# Reshaping a minibinder for a PITH domain protein

The starting design is a 69-residue helical minibinder, modelled against a PITH domain-containing protein from Metakinetoplastina.

Target: MPCNCRQGTGTHDHLQDGFARGGMFGVGSPLNAQVDVDLLQLWNSRNSVSEAARIFDPAKGDNDQPICSDADPELLLLIPLKEVCRIRSVSILGTNDDFAPSQVKLFCNPTGVVGFDSVRRLQHQEEIQLAQVSADDRIAYRLNPAKFSSAGCMGMLFEHSFGDDETHILRIELFGESTGRPVYQQTATNVVYEAMANPTDHNVGEELKKTFTIF

Starting design: SSSESRFFRNPEVYRTYFNRFLERVQAAAAASASDSDSDSSYYRSLQLEEIREVFQRQYQRLEAAQAAQ

Co-folded model of the target and the binder:
């Protein structure tokens, strides 16, 4: 008899409301338009940072020109956002060979990153084992909801590929919701930010960059 | 580029790899269950279900490609 209850509160509609509309358990909505590619930072790549923008471009379909690490599998990205976002999941597509990344470490709002040594001193918030999949079968890796709820920048550290020679990345996709608050909004940058983010004494200029806050 | 991955050569190698991958993901989920809230545990179970569906589709494609040779 409870068939009408399914029509009104239908399992089909309920699941769609929970997952597709950004409910608590959903994978999230596409966020790549929120990536500020002009502020992207990249370490140990043969490609320029301006070329790396293509792995985030929501207007591009299948792009088979990867961003490649140089001489080893290590690759480090800082991915600034235009608005503060709740990031619920990430999808990372490598080339369909042994150059595909086999893991990634994720950092929420990392500070003081000037290279691999500095980022390795930070606590990552996620470490993900990446499956080998084709472009048609991308996986959105869900993140711990408590750890990326107010992201203005995501760091991605790639340390291994399946062949451990180089790392080649075709596409990175972020999913979640924007809070609508611009990251670059002129909010008073207080003393706590300066004291915690960068211990460099002679680099006082970072507090004068109130109009431009990466973190 | 063409499929040069050792995991896309044949369905047997792919199945072995993916089963091992699922075991690692399940082991990580079990290890964090006592330290995580219920929402984190639920997200991991949804992730495992999605991974299994992706694996099954790719495995079927590899079987079809092998049968066509």
């Amino acid at each position: 008899m409870p068939c009408n209850c399914r029509q009104g509160t239908g399992t089909h509609d309920h699941l769609q409301d929970g997952f597709a509309r950004g409910g608590m358990f959903g994978v999230g909505s596409p966020l790549n338009a929120q990536v500020d590619v002009d502020l992207l930072q990249l370490w140990n790549s043969r490609n320029s940072v301006s070329e790396a923008a293509r792995i985030f471009d929501p207007a591009k379909g299948d792009n088979d020109q990867p961003i490649c690490s140089d001489a080893d599998p290590e690759l480090l990205l800082l991915i600034p956002l235009k608005e503060v976002c709740r990031i619920r999941s990430v999808s990372i597509l490598g080339t369909n060979d042994d150059f595909a990344p086999s893991q990634v470490k994720l950092f929420c709002n990392p500070t003081g990153v000037v290279g691999f040594d500095s980022v390795r001193r930070l606590q990552h918030q996620e470490e993900i084992q990446l499956a080998q999949v084709s472009a048609d079968d991308r996986i959105a890796y869900r993140l711990n909801p408590a750890k990326f709820s107010s992201a203005g920048c995501m760091g991605m550290l790639f340390e291994h590929s399946f062949g451990d020679d180089e790392t080649h990345i075709l596409r990175i996709e972020l999913f979640g919701e924007s809070t609508g608050r611009p990251v670059y909004q002129q909010t008073a940058t207080n003393v706590v930010y300066e004291a915690m983010a960068n211990p460099t004494d002679h680099n006082v200029g970072e507090e004068l960059k109130k109009t431009f806050t990466i973190f | 580029s063409s499929s040069e991955s050792r995991f896309f050569r044949n369905p047997e190698v792919y199945r072995t790899y993916f089963n091992r991958f699922l075991e690692r993901v399940q082991a990580a989920a079990a290890a964090s269950a006592s330290d995580s809230d219920s929402d984190s545990s639920y997200y991991r179970s949804l992730q495992l279900e999605e991974i299994r569906e992706v694996f099954q589709r790719q495995y079927q494609r590899l079987e079809a490609a092998q049968a066509a040779q």

The binder sits mostly on loops. Its first helix lies by the target's Asn96 and Gln132, its second covers Gln129 to Ala131 and Phe162, and its third runs along the stretch from Asp137 to Pro145.

Every structure and every effect on binding here is a computer's judgement of a modelled interface, not a measurement. Each variant is compared with the baseline, the best design so far. Replaced residues are always the binder's, and the partners they touch are the target's.

1. Tyr17 rests on Phe162, Arg24 hydrogen-bonds to Gln129, and Gln47 bonds to the backbone of Ala140. Is the Tyr17→Trp + Arg24→Leu + Gln47→Met variant going to bind worse? Prediction: yes, far worse. It finds no reliable placement on the target. Losing polar anchors may be responsible, but these replacements cannot be judged separately.

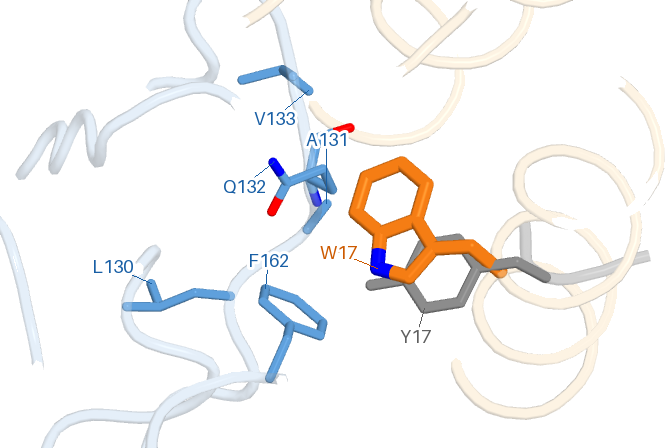
Tyr17→Trp near the target's Gln132 and Phe162, with the old side chain gray, the new one orange and target residues blue. Each close-up shows one of several predicted models, with close polar atoms joined by dashes; only those that persist from model to model count as bonds in the text.

2. Besides bonding to Ala140, Gln47 leans on Tyr141. How does Gln47→Met alone affect binding? Prediction: unfavourably, binding suffers. Again the binder's position is uncertain. Methionine has similar reach but no amide, which suggests that the bond to the target's backbone matters.

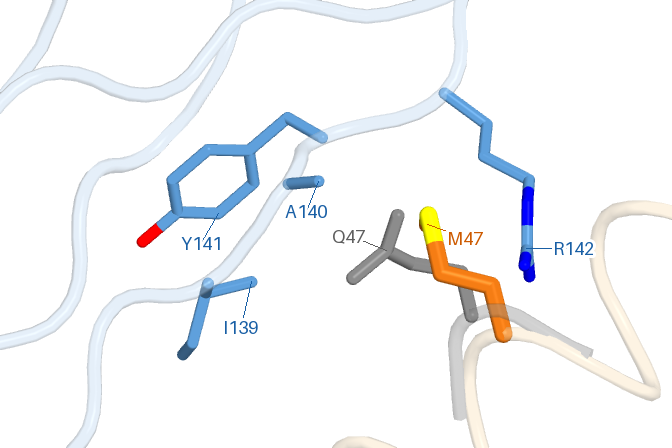
Gln47→Met beside the target's Ala140, Tyr141 and Arg142.

3. Phe21 covers Gln129, Leu130 and Ala131, Ser40 grazes Asn144 and Pro145, and Ile51 sits on Ile139. Should we expect Phe21→Tyr + Ser40→Asp + Ile51→Val to leave binding intact, or change it? Prediction: change it, for the better. Tyr21 and Val51 keep the old partners, while Asp40 bonds to Asn144 and forms a salt bridge with Lys147, despite the like-charged Glu126 nearby. The binder shifts, and its Arg24 reaches the backbone of the target's Ser102 and Leu130. Any of the replacements may contribute, and all are carried forward.

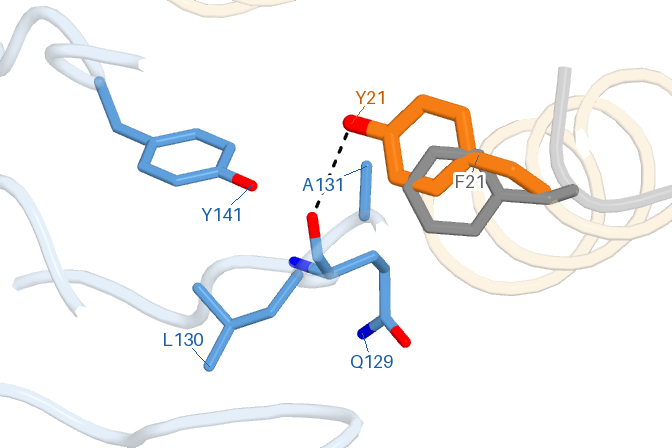
Phe21→Tyr against the target's Gln129, Leu130 and Ala131.

4. Gln58 only brushes Ser134 and Asp137. What is the net effect of Gln58→Arg? Prediction: a net gain in binding. As the binder moves, arginine hydrogen-bonds to Ser134 and forms a salt bridge with Asp137. Its length and positive charge probably suit this acidic spot, and it joins the baseline.

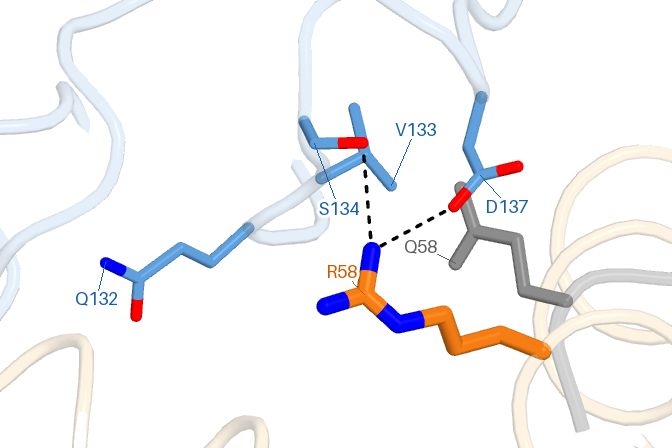
Gln58→Arg beside the target's Ser134 and Asp137.

5. Tyr21 lies across Gln129, Leu130 and Ala131. Will Tyr21→Leu bind worse? Prediction: yes, much worse. No dependable complex emerges, so the variant is dropped. Leucine is hydrophobic, but probably lacks the broad, flat face needed to cover this stretch.

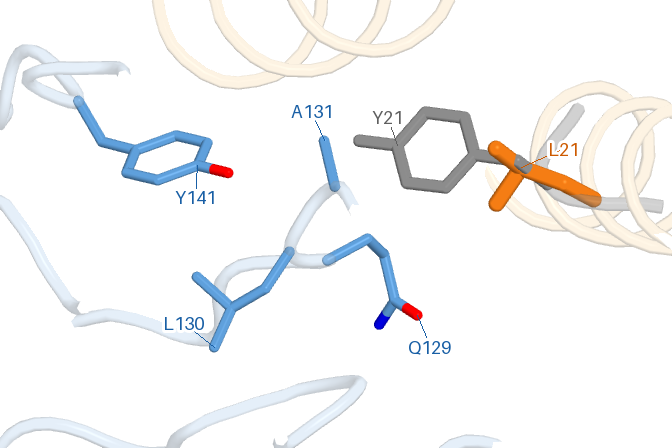
Tyr21→Leu by the target's Gln129, Leu130 and Ala131.

6. Phe8 contacts Asn96 and Gln132, Asp40 pairs with Lys147, and Glu50 skims Ile139 and Ala140. How does Phe8→Trp + Asp40→Met + Glu50→Lys affect binding? Prediction: unfavourably, binding weakens. Trp8 adds a bond to the backbone of Asn96, Met40 settles on Leu143 and Asn144, and Lys50 contributes little contact. The salt bridges from binder positions 40 and 58 both disappear as the binder shifts, which may outweigh the new packing.

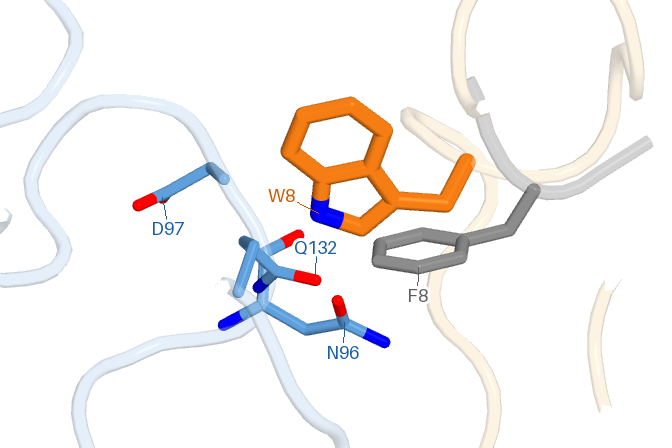
Phe8→Trp near the target's Asn96, Asp97 and Gln132.

7. The ring of Tyr21 still spans Gln129 to Ala131. Should Tyr21→Pro leave binding intact, or change it? Prediction: change it, greatly for the worse. The model cannot place the binder with any assurance. Proline removes the aromatic face and, lacking a backbone NH, probably also disturbs the second helix.

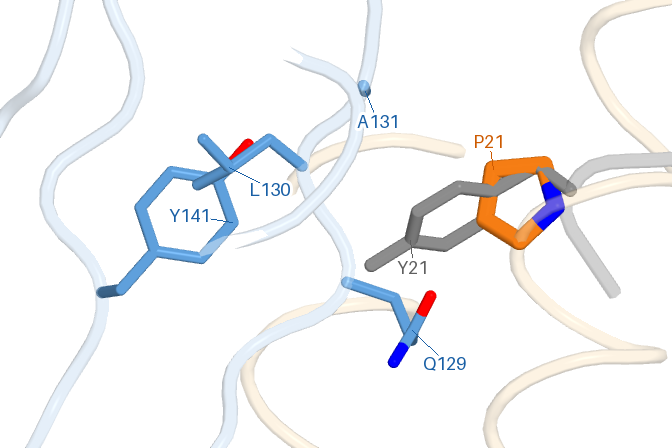
Tyr21→Pro by the target's Gln129, Leu130 and Ala131.

8. Leu46 rests against Arg142. What is the net effect of Leu46→Ala? Prediction: essentially none. Alanine makes no lasting contact, and the binder's Val51 loses touch with the target's Ala131. The leucine's packing seems dispensable, though with nothing gained the baseline keeps it.

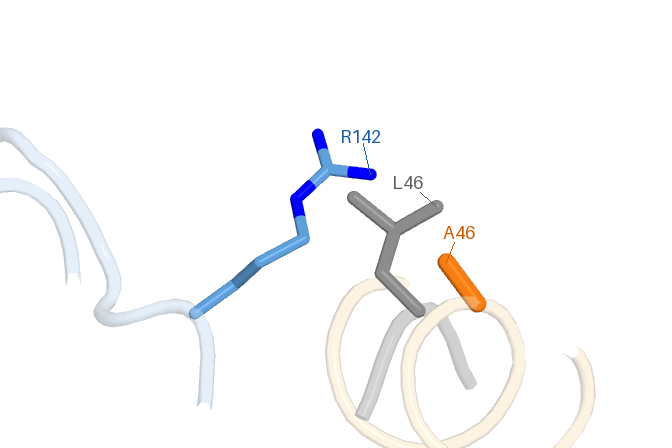
Leu46→Ala opposite the target's Arg142.

9. Glu4 grazes Asn96, Tyr21 covers Gln129 to Ala131, and Glu50 skims Ile139 and Ala140. Is Glu4→Ser + Tyr21→Phe + Glu50→Leu going to bind worse? Prediction: yes, by a wide margin. Ser4 has no steady partner, Phe21 keeps the same ones, and Leu50 meets Ile139. The binder moves, and its Arg24 loses bonds to the target's Ser102 and Gln129. That may contribute, but the missing tyrosine hydroxyl cannot be singled out as the cause.

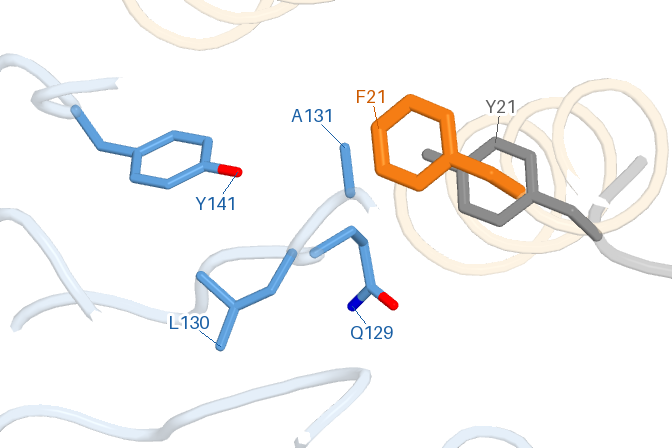
Tyr21→Phe against the target's Gln129, Leu130 and Ala131.

10. Tyr17 touches Gln132 and Phe162 and bonds to the backbone of Gln132. How does Tyr17→Arg affect binding? Prediction: favourably, binding improves. Arginine gives up Phe162, keeps the Gln132 contacts and adds a hydrogen bond to Asn96. In the shifted complex, the binder's Phe55 also meets the target's Val133. A long, flexible hydrogen-bond donor seems to fit this polar patch better than a ring, and Arg17 enters the baseline.

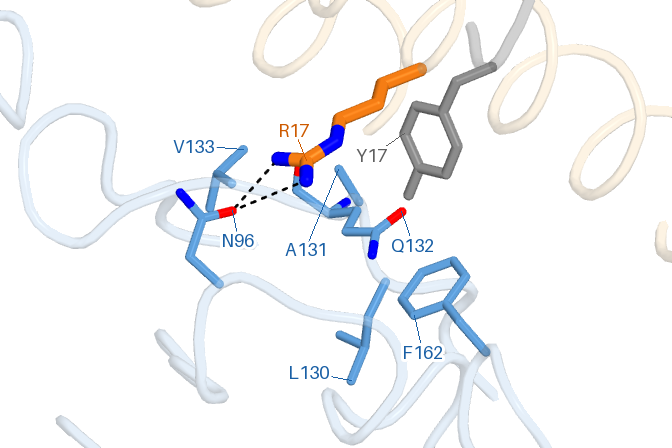
Tyr17→Arg among the target's Asn96, Gln132 and Phe162.

11. Arg57, which pairs with Asp137 in the starting design, has no steady partner in the baseline. Should Arg57→Lys leave binding intact, or change it? Prediction: leave it intact. Lysine finds no partner either and preserves the charge, so there is probably little to gain or lose. Arg57 stays.

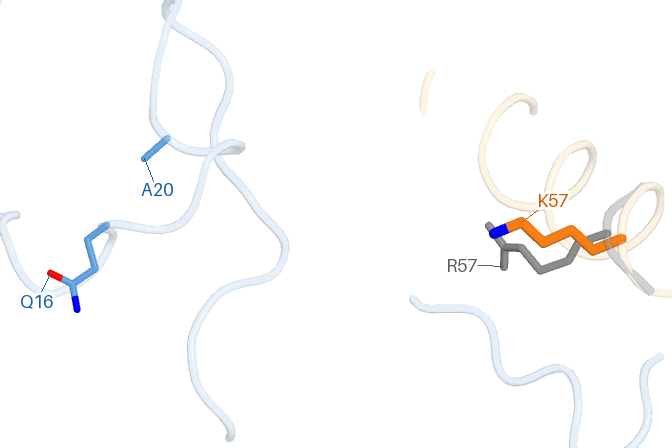
Arg57→Lys with the target's Gln16 and Ala20.

12. Arg17 bonds to Asn96 and Gln132, Glu50 hovers by Gly23, Ile139 and Ala140, and Arg58 pairs with Asp137. What is the net effect of Arg17→Tyr + Glu50→Arg + Arg58→Lys? Prediction: a large net loss in binding. Tyr17 touches only Phe162, Arg50 makes glancing contacts, and Lys58 hardly reaches Asp137. The binder's Tyr21 and Arg24 also lose bonds to the target's backbone. Undoing the helpful arginine at position 17 probably explains part of the loss.

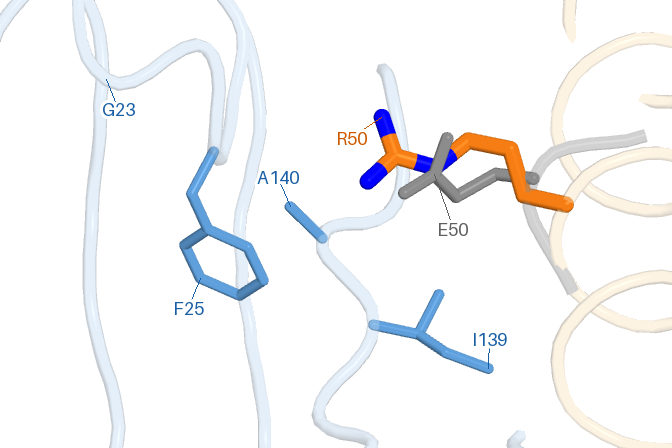
Glu50→Arg near the target's Phe25, Ile139 and Ala140.

13. Phe8 touches Asn96, Arg24 bonds to Ser102, Gln129 and Leu130, and Arg58 pairs with Asp137. Will Phe8→Ser + Arg24→Leu + Arg58→Gln bind worse? Prediction: no, about equally. Ser8 loses contact, Leu24 lies on Gln129 and Phe162, and Gln58 hydrogen-bonds to Asp137. The binder shifts so that its Arg20 engages the target's Asp98 and Phe162, perhaps making up for the lost bonds. The baseline stands.

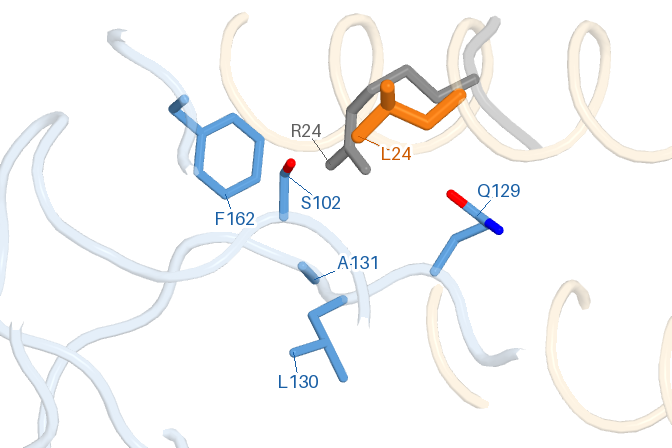
Arg24→Leu among the target's Ser102, Gln129, Leu130 and Phe162.

14. Gln47 now sits against Ile128 and Tyr141 and bonds to the backbone of Arg142. How does Gln47→Leu affect binding? Prediction: unfavourably, binding declines. Leucine retains only Tyr141, and the binder's Tyr43 and Val51 lose some packing. As with methionine, the likely problem is a nonpolar side chain facing backbone groups that need a partner.

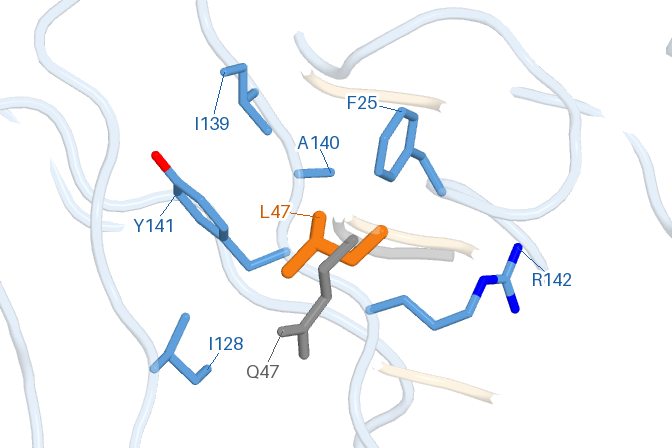
Gln47→Leu near the target's Ile128, Tyr141 and Arg142.

15. Arg17 bonds to Asn96 and Gln132, Val25 touches Gln129, and Tyr43 lies along Leu143 to Pro145. Should Arg17→Lys + Val25→Phe + Tyr43→Phe leave binding intact, or change it? Prediction: leave it about the same. Lys17 still bonds to Gln132, though not to Asn96, and the binder's Phe25 only brushes Gln129. Phe43 keeps the tyrosine's partners, suggesting that the ring does the work there. None is carried forward.

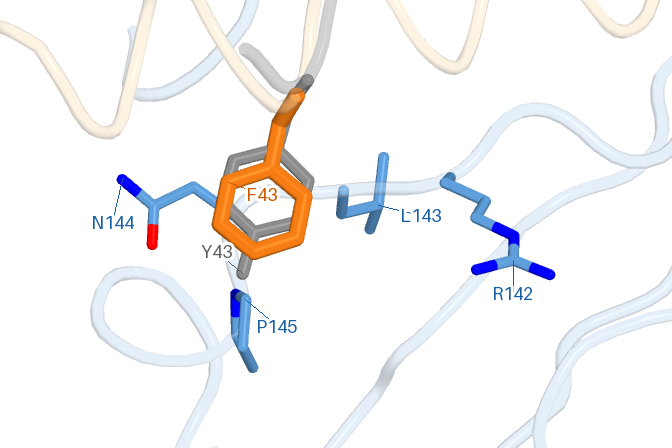
Tyr43→Phe along the target's Leu143, Asn144 and Pro145.

16. Phe8 touches Asn96, Phe55 rests on Ala131 and Val133, and Arg58 pairs with Asp137. What is the net effect of Phe8→Leu + Phe55→Ile + Arg58→Lys? Prediction: a net gain in binding. Leu8 keeps Asn96, Ile55 keeps Val133, and here Lys58 holds the salt bridge. The binder's Arg61 regains its own bridge to the target's Asp137, and its Arg20 meets Phe162. Smaller side chains may let these neighbours settle, though no single replacement can take the credit. All join the baseline.

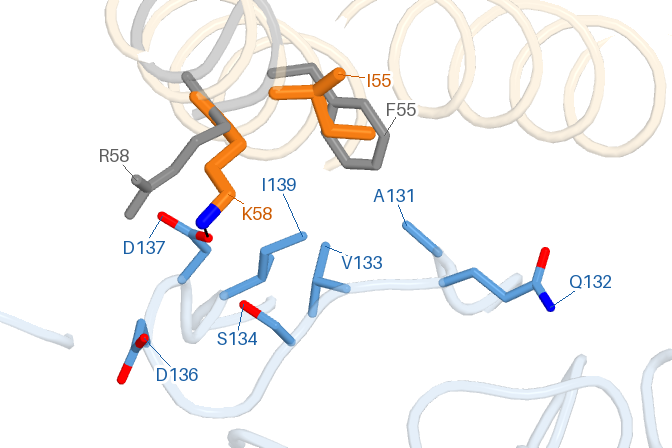
Phe55→Ile + Arg58→Lys near the target's Ala131, Val133 and Asp137.

17. Lys58 lies against Asp137 in a salt bridge. Is Lys58→Tyr going to bind worse? Prediction: yes, worse. The uncharged ring scarcely reaches the aspartate, and the binder's Leu8 leaves the target's Asn96. New bonds from the binder's Tyr14 to the target's Ser134 and Asp137 apparently cannot repay those losses.

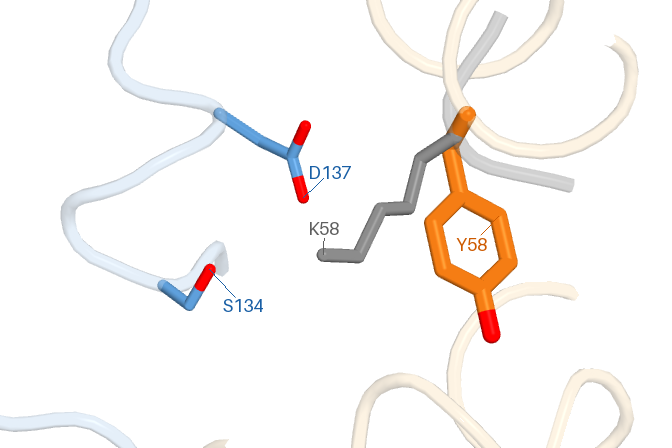
Lys58→Tyr beside the target's Ser134 and Asp137.

18. Ser5 has no steady partner, Asp39 grazes Asn144, and Glu50 skims Arg21, Ile139 and Ala140. How does Ser5→Arg + Asp39→Glu + Glu50→Gln affect binding? Prediction: neutrally, binding is about unaltered. Arg5 stays free, Glu39 bonds to Asn144, and Gln50 nestles among the target's Phe25, Ile139 and Tyr141, bonding to the backbone of Ala140 and Arg142. These added contacts do not explain the flat result, and the baseline is kept.

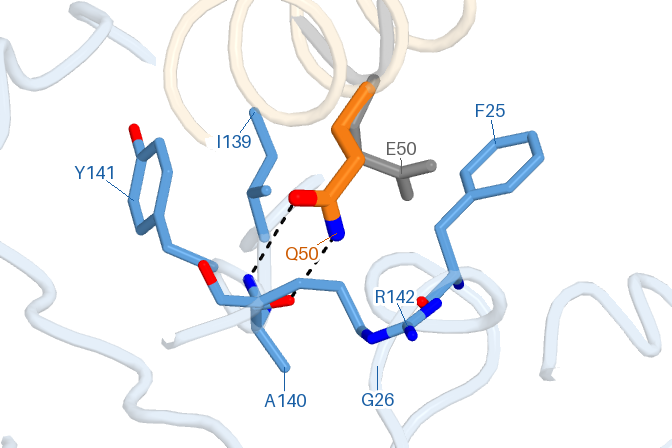
Glu50→Gln among the target's Phe25, Ala140, Tyr141 and Arg142.

The best design is variant 16, which is predicted to bind far better than the start, with a confidently modelled interface. It carries Phe8→Leu + Tyr17→Arg + Phe21→Tyr + Ser40→Asp + Ile51→Val + Phe55→Ile + Gln58→Lys.

Final design: SSSESRFLRNPEVYRTRFNRYLERVQAAAAASASDSDSDDSYYRSLQLEEVREVIQRKYQRLEAAQAAQ

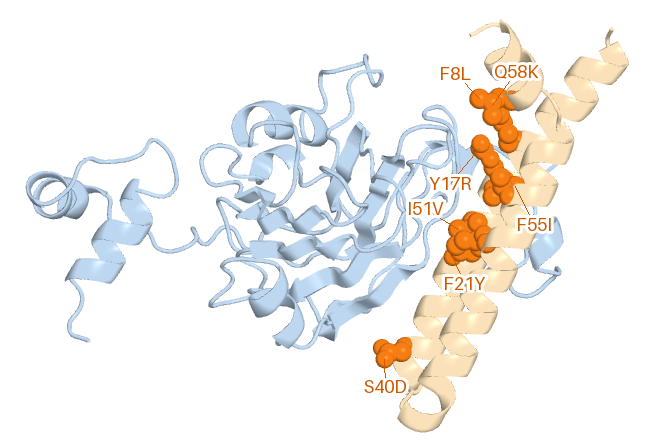
The final complex, with the target pale blue, the binder pale orange and side chains that differ from the start as orange spheres.

For this target, the predictions favour an aromatic ring at binder position 21, covering the target's Gln129 to Ala131, and glutamine at 47 to bond with the backbone around Ala140 to Arg142. They also favour a long, positive donor at 17, facing the target's Gln132, and arginine or lysine at 58, facing its Asp137.

Supporting contacts are less directly tested. The binder's Asp40 pairs with the target's Lys147, a ring at 43 lies along Leu143 to Pro145, and compact hydrophobic residues at 51, 54 and 55 cover Ile139 and Val133. The binder's Arg24 makes several bonds but can be replaced in at least one combination, while positions 46 and 57 tolerate the replacements tried.

The predictions argue against leucine or proline at binder position 21, methionine or leucine at 47, and tyrosine at 17 or 58. Across this largely polar surface, they discourage trading a well-placed hydrogen bond or salt bridge for hydrophobic bulk.